The starting design is a 69-residue helical minibinder against the glutathione-dependent formaldehyde-activating protein GFA from Alphaproteobacteria, or possibly one domain of it. All complexes described here are computer models, so every outcome is a prediction rather than a measurement.

Target sequence: MYETITGTENKYFDGGCHCGAVRFRLIGPLTPLLICHCDDCRRISGTSWAATSVPDHCFKITSSSDALRWYDSSSWAKRGFCNVCGSCMFYSMNGEGRISIAPGVLDDNDMLRVRGQIFAISHPLWCKPDPDVPHLDDFFKP

Starting design: GSSAVLSPEIVEEAKRLLDEKDFRGVRAYVEEEGVTAAGLLNFALENPFDMQNKHFLQELIMDLMYEEQ

The predicted pose of the binder on its target:
Amino acid sequence: MYETITGTENKYFDGGCHCGAVRFRLIGPLTPLLICHCDDCRRISGTSWAATSVPDHCFKITSSSDALRWYDSSSWAKRGFCNVCGSCMFYSMNGEGRISIAPGVLDDNDMLRVRGQIFAISHPLWCKPDPDVPHLDDFFKP
Amino acid sequence: GSSAVLSPEIVEEAKRLLDEKDFRGVRAYVEEEGVTAAGLLNFALENPFDMQNKHFLQELIMDLMYEEQ
């Protein structure tokens, strides 16, 4: 069971890319944000990657354009972006049945809070994990 | 939780589900058995996993930590 943000149940949350060519709708509830410091997330987004998530059936593309593209960033994950403006919006792990959404592409994101940080040991010196937010490093430390 | 050390039965089933990439099954099993964030963290530290399983386990452990607050 995923923990969710109180008050987001059965509500719609609309969003889109910077240029408007990709629009989408989420059906809550939404999860609090998880921040990933891994190298893949940094290379794709340019910094650490924050995301909320919903089940696949709670995510709908609402725009009519074909600007949304999916990039297979590994054998097990894909990233959704706008091919017009480049907005990096979505992440999906194969087999999980969920989609993750960057909070910055939601029209209203003031209810979102960060719950935790993963792969925190992988952070570069310029992108330090917030010390007030729980984090996990790597499972294998000397 | 009662123990941060998972029983051999729980370890074997969790590993089997992760090997199959049955992530929904892993979440259901962890919930059914009452596995805590501490227990799952110890499990993740004691066993090798590929990057996909590591990513999923970190997400699940953070979910459990948040629930246990």
């Amino acid at each position: 069971m995923y923990e969710t943000i109180t008050g987001t149940e059965n509500k719609y949350f609309d969003g889109g890319c910077h240029c408007g060519a990709v629009r989408f709708r989420l059906i809550g509830p939404l999860t609090p944000l998880l921040i990933c410091h891994c190298d893949d997330c940094r290379r794709i987004s340019g910094t650490s990657w924050a995301a909320t998530s919903v089940p696949d059936h709670c995510f709908k593309i609402t725009s009519s354009s074909d600007a949304l593209r999916w990039y297979d960033s590994s054998s097990w994950a894909k990233r959704g972006f706008c091919n017009v403006c480049g907005s990096c919006m979505f992440y999906s792990m194969n087999g999980e049945g969920r989609i993750s959404i960057a909070p910055g592409v939601l029209d209203d994101n003031d209810m979102l809070r960060v719950r935790g940080q993963i792969f925190a040991i992988s952070h570069p010196l310029w992108c330090k994990p917030d010390p007030d937010v729980p984090h996990l490093d790597d499972f294998f430390k000397p | 939780g009662s123990s941060a050390v998972l029983s051999p039965e729980i370890v074997e089933e969790a590993k089997r589900l992760l090997d199959e990439k049955d992530f929904r099954g892993v979440r259901a099993y962890v919930e059914e058995e009452g596995v805590t964030a501490a227990g799952l963290l110890n499990f993740a530290l004691e066993n090798p996993f590929d990057m996909q399983n590591k990513h999923f386990l970190q997400e699940l452990i953070m979910d459990l930590m948040y629930e246990e607050q």

Binder helix 4 makes most of the contacts, running from the target's W76 and M93, past its I118 and F119, to its L34, R115 and N-terminus. Binder L41, A44 and L45 on helix 3 join L57 and I61 around the target's F139, while helix 2 reaches the target's M1, Y2 and M93. Each design is compared with the parent, the best design up to that point.

## Design 1: N47E, K54R, H55R

Binder N47 sits in a loop with no steady target contact. On helix 4, K54 pairs with the target's D138 and lies against F139 and F140, while H55 touches W76 and F119.

The calculation favors this design, which becomes the parent. E47 stays clear of the target and R54 keeps the lysine's contacts, but R55 now also reaches target C36, Y91, M93 and I118. Its long side chain plausibly covers more of this nonpolar patch, though no swap is tested alone.

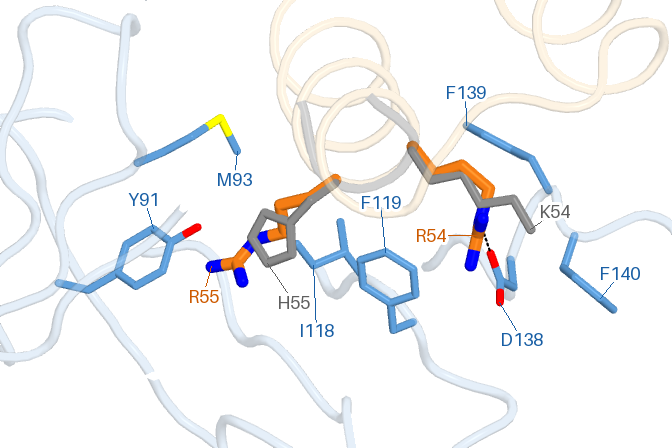
H55R and K54R near target Y91, F119 and D138, with old side chains gray, new ones orange and target residues blue. Throughout, dashed lines are the polar contacts of just the one model drawn; the text follows the consensus of the predictions, so the two can differ.

## Design 2: L57V, Q58H

Binder L57 rests on the target's F139. Q58 lies among target I118, F119, L136 and F139 and hydrogen-bonds to the backbone of F119 and D137.

The pair is predicted to be deleterious. V57 no longer reaches the target, and H58 keeps the nonpolar neighbors but loses the backbone bonds. Either loss could explain the result.

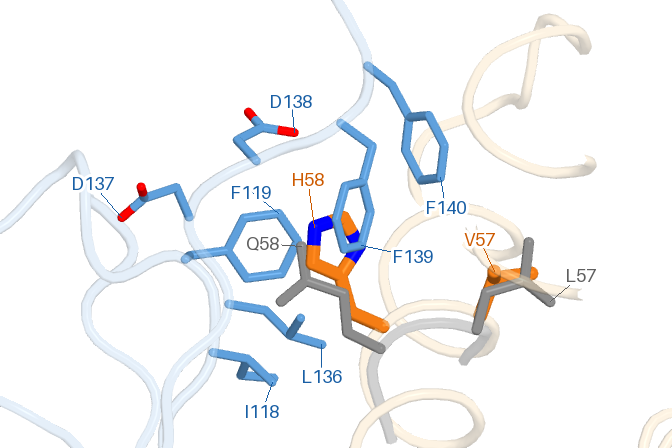
Q58H and L57V beside target F119, D137 and F139.

## Design 3: F23N, Y66R

Binder F23, on helix 2, touches the target's M93 and G95. Y66, near the end of helix 4, lies against target E3, P32 and R115.

This design is strongly disfavored, and the model finds no reliable placement for it. Both swaps remove aromatic surface, and R66 may also put a positive charge beside the target's R115.

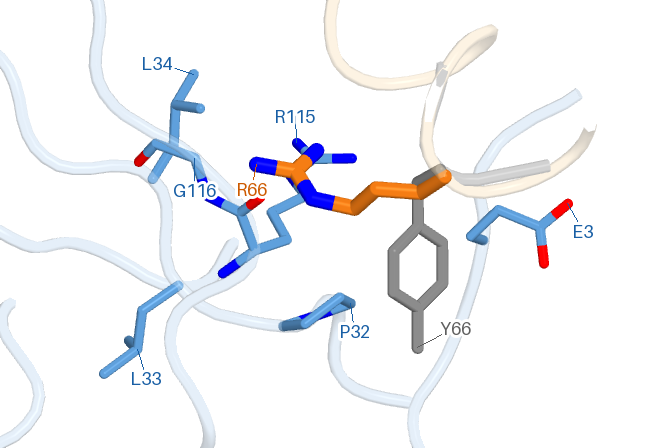
Y66R superposed on the parent's pose, near target E3, P32 and R115.

## Design 4: Q52Y, Q58E, E67D

Binder Q52 touches target W76 and M93 and bonds to the N94 backbone. Q58 holds the target's F119 and D137 backbone, and E67 sits by the like-charged target E3.

The swaps are predicted to be highly deleterious. Y52 trades the N94 bond for one to target S74, D67 moves to M1, and binder R54 loses its salt bridge. E58 keeps the F119 bond but not the D137 bond, perhaps because a carboxylate cannot donate to a backbone carbonyl.

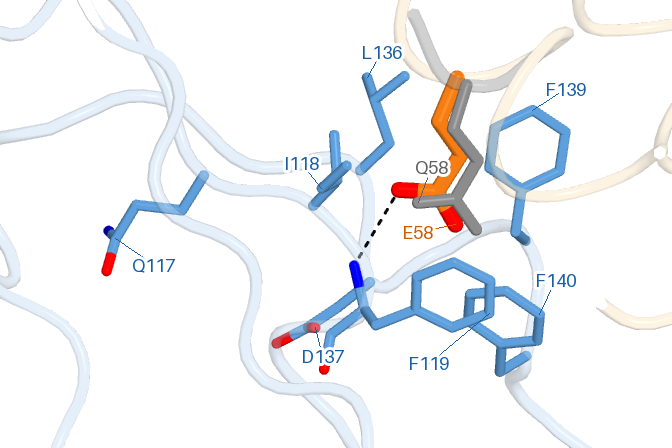
Q58E among target I118, F119 and D137.

## Design 5: F56H, Q58L

Binder F56 leans on the target's M93, and Q58 bonds to the target backbone at F119 and D137.

The calculation disfavors the pair. H56 retains M93 and adds a hydrogen bond to target E96. L58 fits among the same hydrophobic residues but has no polar group, so the missing backbone bonds are a likely cost.

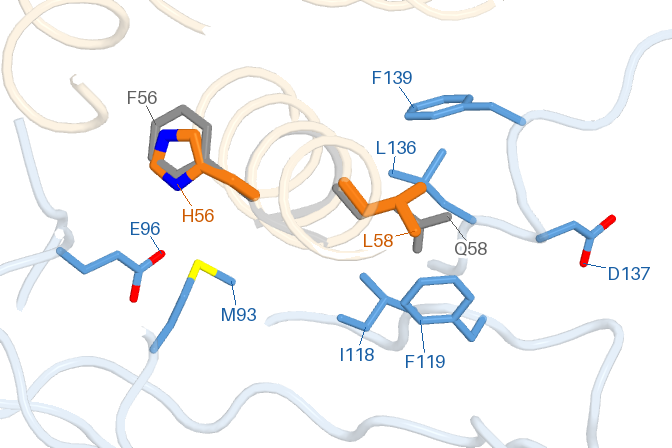
Q58L and F56H near target M93, E96 and F119.

## Design 6: P48R, E59D

Binder P48 is a loop residue without steady target contact. E59, on helix 4, touches the target's L34 and lies near the like-charged E96.

These swaps are predicted to be beneficial and are carried forward. R48 makes no steady contact either. D59 remains near L34 and E96 but gains a salt bridge and a backbone hydrogen bond with target R115. The shorter acid seems better placed for that arginine, although the loop swap may contribute.

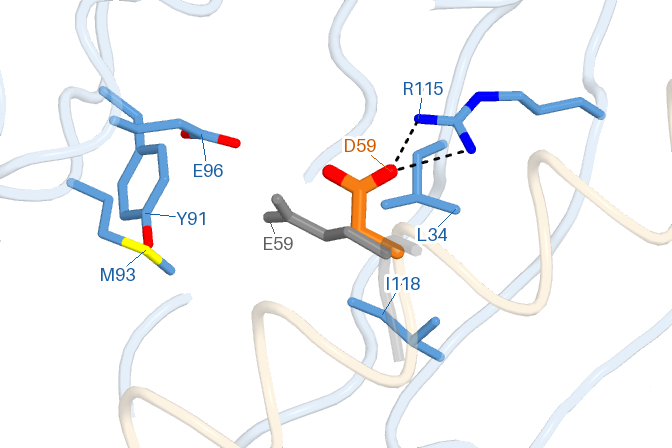
E59D with target L34, E96 and R115.

## Design 7: R27F, Y66G

Binder R27, on helix 2, lies along the target's M1 and Y2 and hydrogen-bonds to both. Y66 covers target E3, P32 and R115.

The result is strongly disfavored, with no dependable binding arrangement. Phenylalanine cannot make the arginine's side-chain bonds, while glycine removes the tyrosine ring and may loosen the helix.

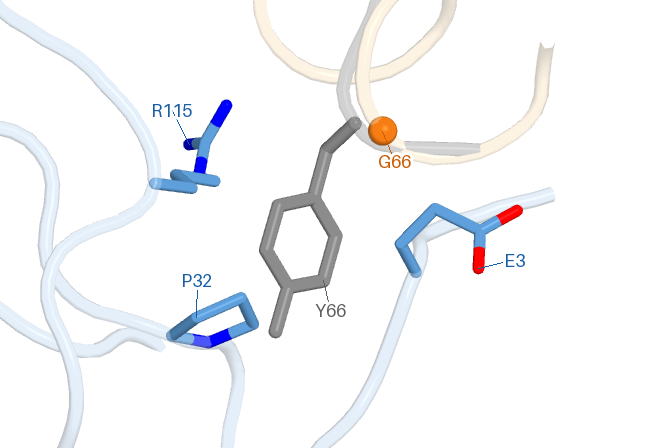
Y66G overlaid on the parent's pose, beside target E3, P32 and R115.

## Design 8: R48K, M62I

Binder R48 has no steady partner on the target. M62, on helix 4, stretches across target L34, G116, P134, H135 and L136.

Favored by the calculation, this design becomes the parent. K48 stays off the target. I62 keeps L34, G116 and L136 and exchanges P134 and H135 for R115. Elsewhere, binder R55 bonds to target Y91, and D63 pairs with R115. The compact, branched side chain may seat the helix better.

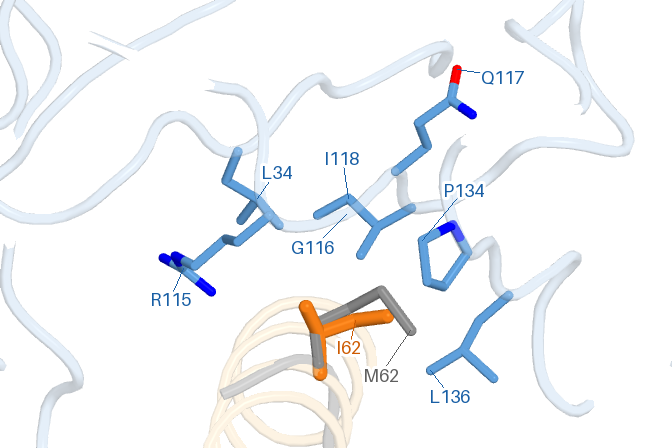
M62I among target L34, R115, G116 and L136.

## Design 9: R54Y, E67P

Binder R54 forms a salt bridge with the target's D138 and rests on F139 and F140. E67 touches target M1 and E3.

The prediction is strongly deleterious, and the complex cannot be modeled with confidence. Tyrosine has no charge to offer D138, and proline may distort the end of helix 4.

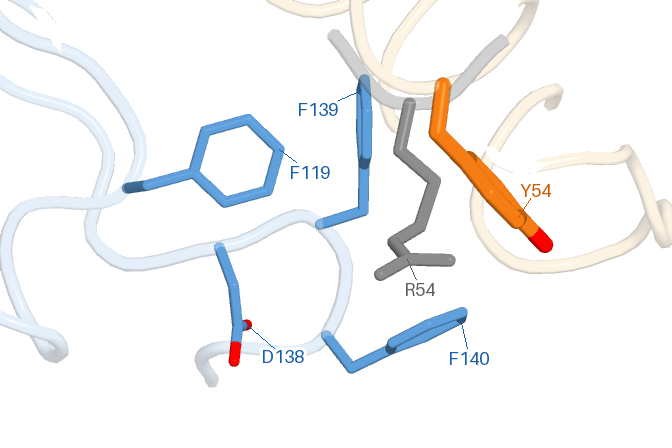
R54Y beside target D138, F139 and F140.

## Design 10: R54K, E67A

Binder R54, the partner of target D138, returns to lysine, and E67, next to target M1 and E3, becomes alanine.

This pair is disfavored by the calculation. K54 touches only F139, A67 touches only E3, and binder R55 loses its bond to target Y91. Lysine did pair with D138 in the starting design, so arginine may simply hold that contact more reliably.

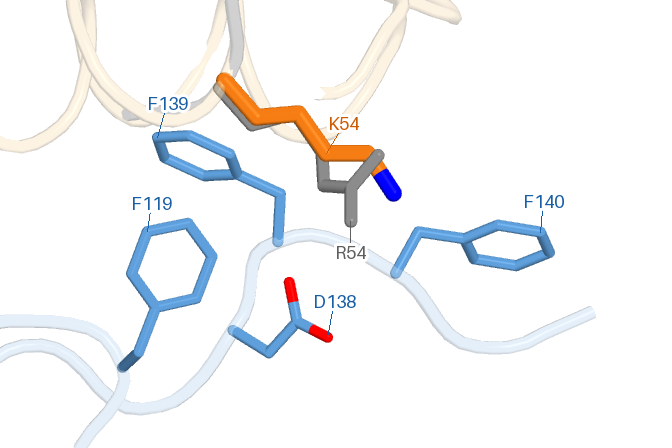
R54K near target D138, F139 and F140.

## Design 11: Q52E, I62M, E67L

Binder Q52 bonds to the target's N94 backbone, I62 sits between target L34 and L136, and E67 meets the target's N-terminus.

The calculation strongly disfavors the set and yields no trustworthy placement. Methionine served at position 62 in earlier parents, so suspicion falls more on the new charge at 52 or the leucine at 67.

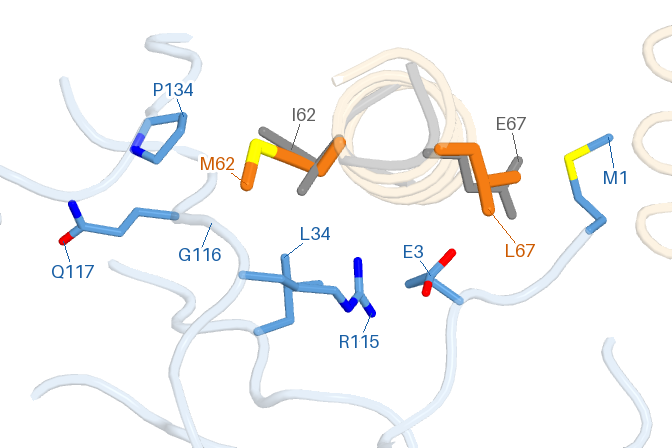
I62M and E67L superposed on the parent's pose, near target M1, E3 and L34.

## Design 12: R27Y, R55Y

Binder R27 bonds to target Y2 and pairs with E96. R55 lies across target W76, Y91, M93, I118 and F119 and bonds to Y91.

Together the tyrosines are predicted to be very deleterious. Y27 bonds to the target's M1 and Y2 backbone but gives up the salt bridge. Y55 loses W76 and the Y91 bond, and binder D63 parts from target R115. Rigid rings apparently cannot match the arginines' reach and charge.

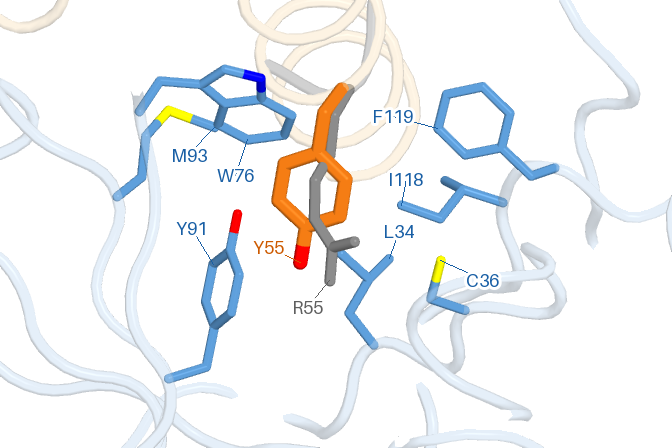
R55Y among target W76, Y91, M93 and F119.

## Design 13: D59E, L60Q

Binder D59 pairs with the target's R115, and L60 touches the target's M1.

The design is predicted to be deleterious. E59 stays near L34 and E96 but loses the salt bridge, and Q60 only grazes M1 and Y2. This mirrors design 6 and supports aspartate at 59, though the lost leucine may matter too.

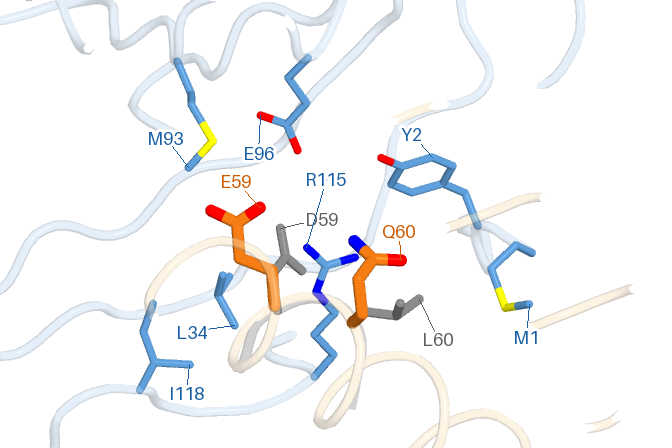
D59E and L60Q near target M1, L34 and R115.

## Design 14: L45W, Q52L, I62Q

Binder L45 rests on target F139, Q52 bonds to the target's N94 backbone, and I62 touches target L34, R115, G116 and L136.

This combination is heavily disfavored, leaving the binder's position uncertain. Tryptophan may crowd F139, leucine cannot make the N94 bond, and glutamine brings a polar group to a largely nonpolar site.

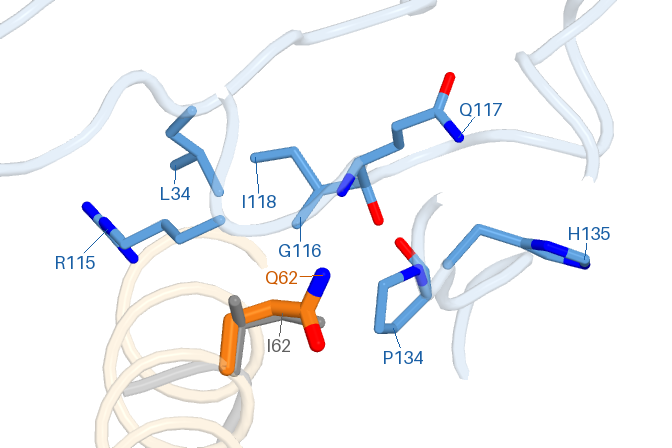
I62Q overlaid on the parent's pose, near target L34, R115 and G116.

## Design 15: L45Q, Q58W

Binder L45 and Q58 both touch the target's F139, and Q58 also bonds to the F119 backbone.

A large deleterious effect is predicted. Q45 loses touch with the target, and W58 keeps its neighbors without the bond. Binder A44 also leaves target F139 and R55 leaves Y91, suggesting that the bulky ring shifts the binder.

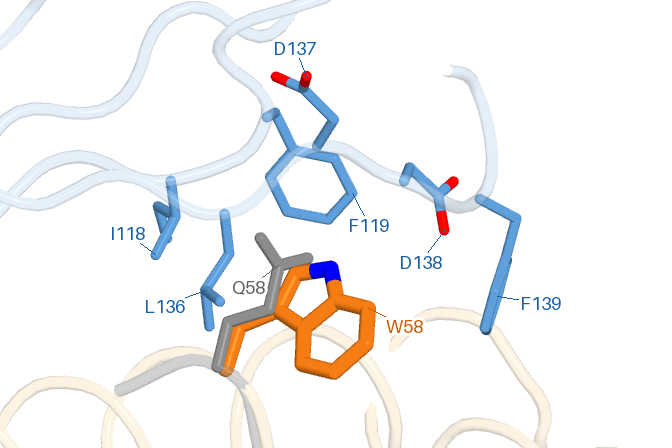
Q58W among target I118, F119, L136 and F139.

## Design 16: I62E, D63Q, E67L

Binder I62 lies against target L34 and L136, D63 pairs with target R115, and E67 touches target M1 and E3.

The calculation strongly disfavors these swaps, and no convincing complex emerges. Likely costs are a charge pressed against leucines and the removal of an acid facing R115.

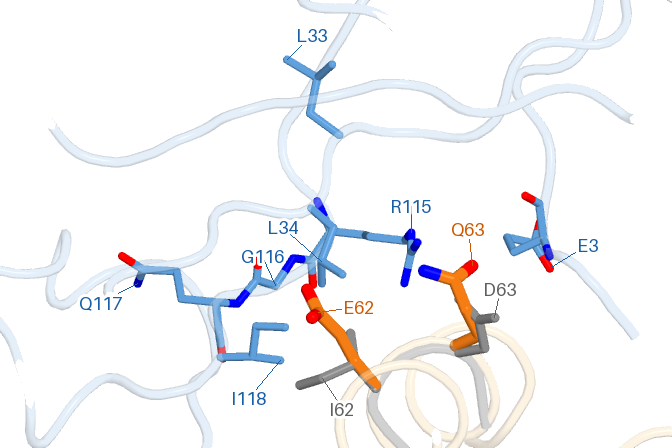
I62E and D63Q superposed on the parent's pose, near target L34 and R115.

## Design 17: R27K, Q52N, E67N

Binder R27 engages target Y2 and E96, Q52 reaches target W76, M93 and N94, and E67 lies by target M1 and E3.

Although chemically modest, the swaps are predicted to be highly deleterious. K27 touches M1 and Y2 without arginine's polar bonds, and N52 retains only W76. N67 bonds to the M1 backbone, but binder D63 loses its R115 salt bridge. The replacements at 27 and 52 probably fall short of their partners.

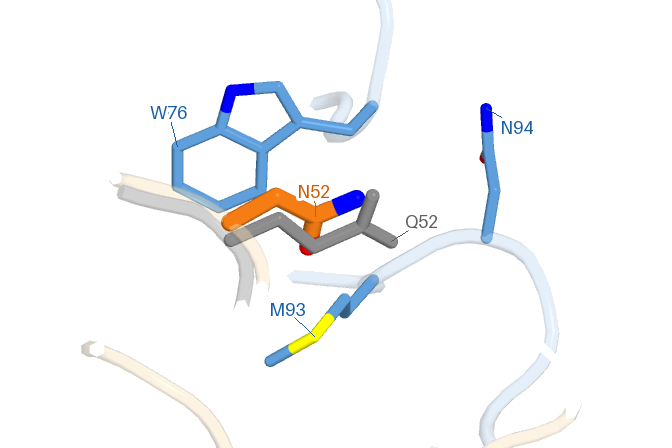
Q52N beside target W76, M93 and N94.

## Design 18: F49K, Q58N

Binder F49 is a loop residue with no steady target contact, while Q58 bonds to the target's F119 backbone.

The pair is strongly disfavored. N58 keeps its nonpolar neighbors but seems too short for the bond, and binder R55 loses target Y91. K49 makes no steady contact, so target contacts cannot explain any part it plays.

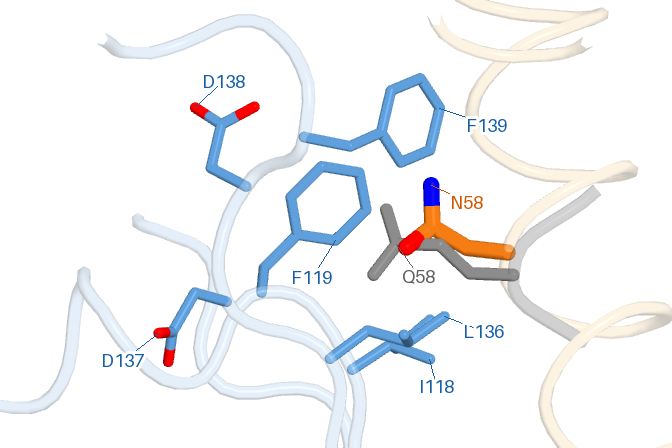
Q58N among target I118, F119 and L136.

## The final design

The best design overall is design 8, which carries N47E, P48K, K54R, H55R, E59D and M62I. The calculation strongly favors it over the start and models its interface with confidence.

Final design: GSSAVLSPEIVEEAKRLLDEKDFRGVRAYVEEEGVTAAGLLNFALEEKFDMQNRRFLQDLIIDLMYEEQ

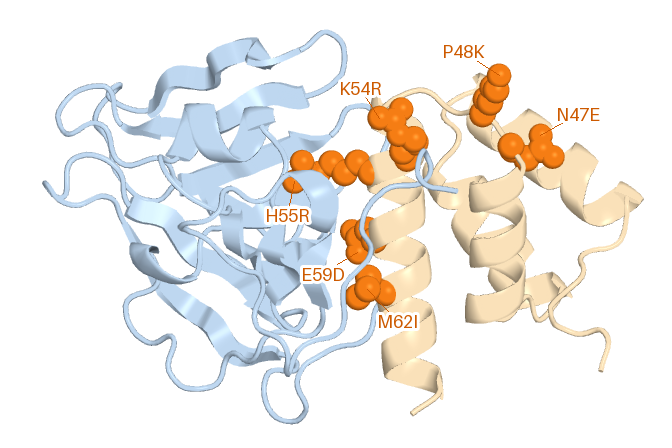
The final complex, with the target pale blue, the binder pale orange and side chains that differ from the start as orange spheres.

## What this target wants

The predictions favor a helix that combines nonpolar contact with precisely placed polar groups, though swaps always came together and single-position preferences are inferred. Binder Q58 is central: it sits among hydrophobic target residues while bonding to the F119 backbone, and every design replacing it is disfavored. The same holds for Q52, which bonds to the target's N94 backbone.

Arginine is favored at binder position 55 for the target's Y91 and F119 patch, at 54 for D138, and at 27 for Y2 and E96. Aspartates at 59 and 63 suit the target's R115. Nonpolar side chains are favored at 45 and 57 around target F139 and at 62, preferably isoleucine, against L34 and L136, with aromatics retained at 23 and 66.

The predictions argue against polar residues at 62, aromatic rings in place of the interface arginines, and shortening either glutamine. They say little about loop positions 47 and 48, which make no steady target contact.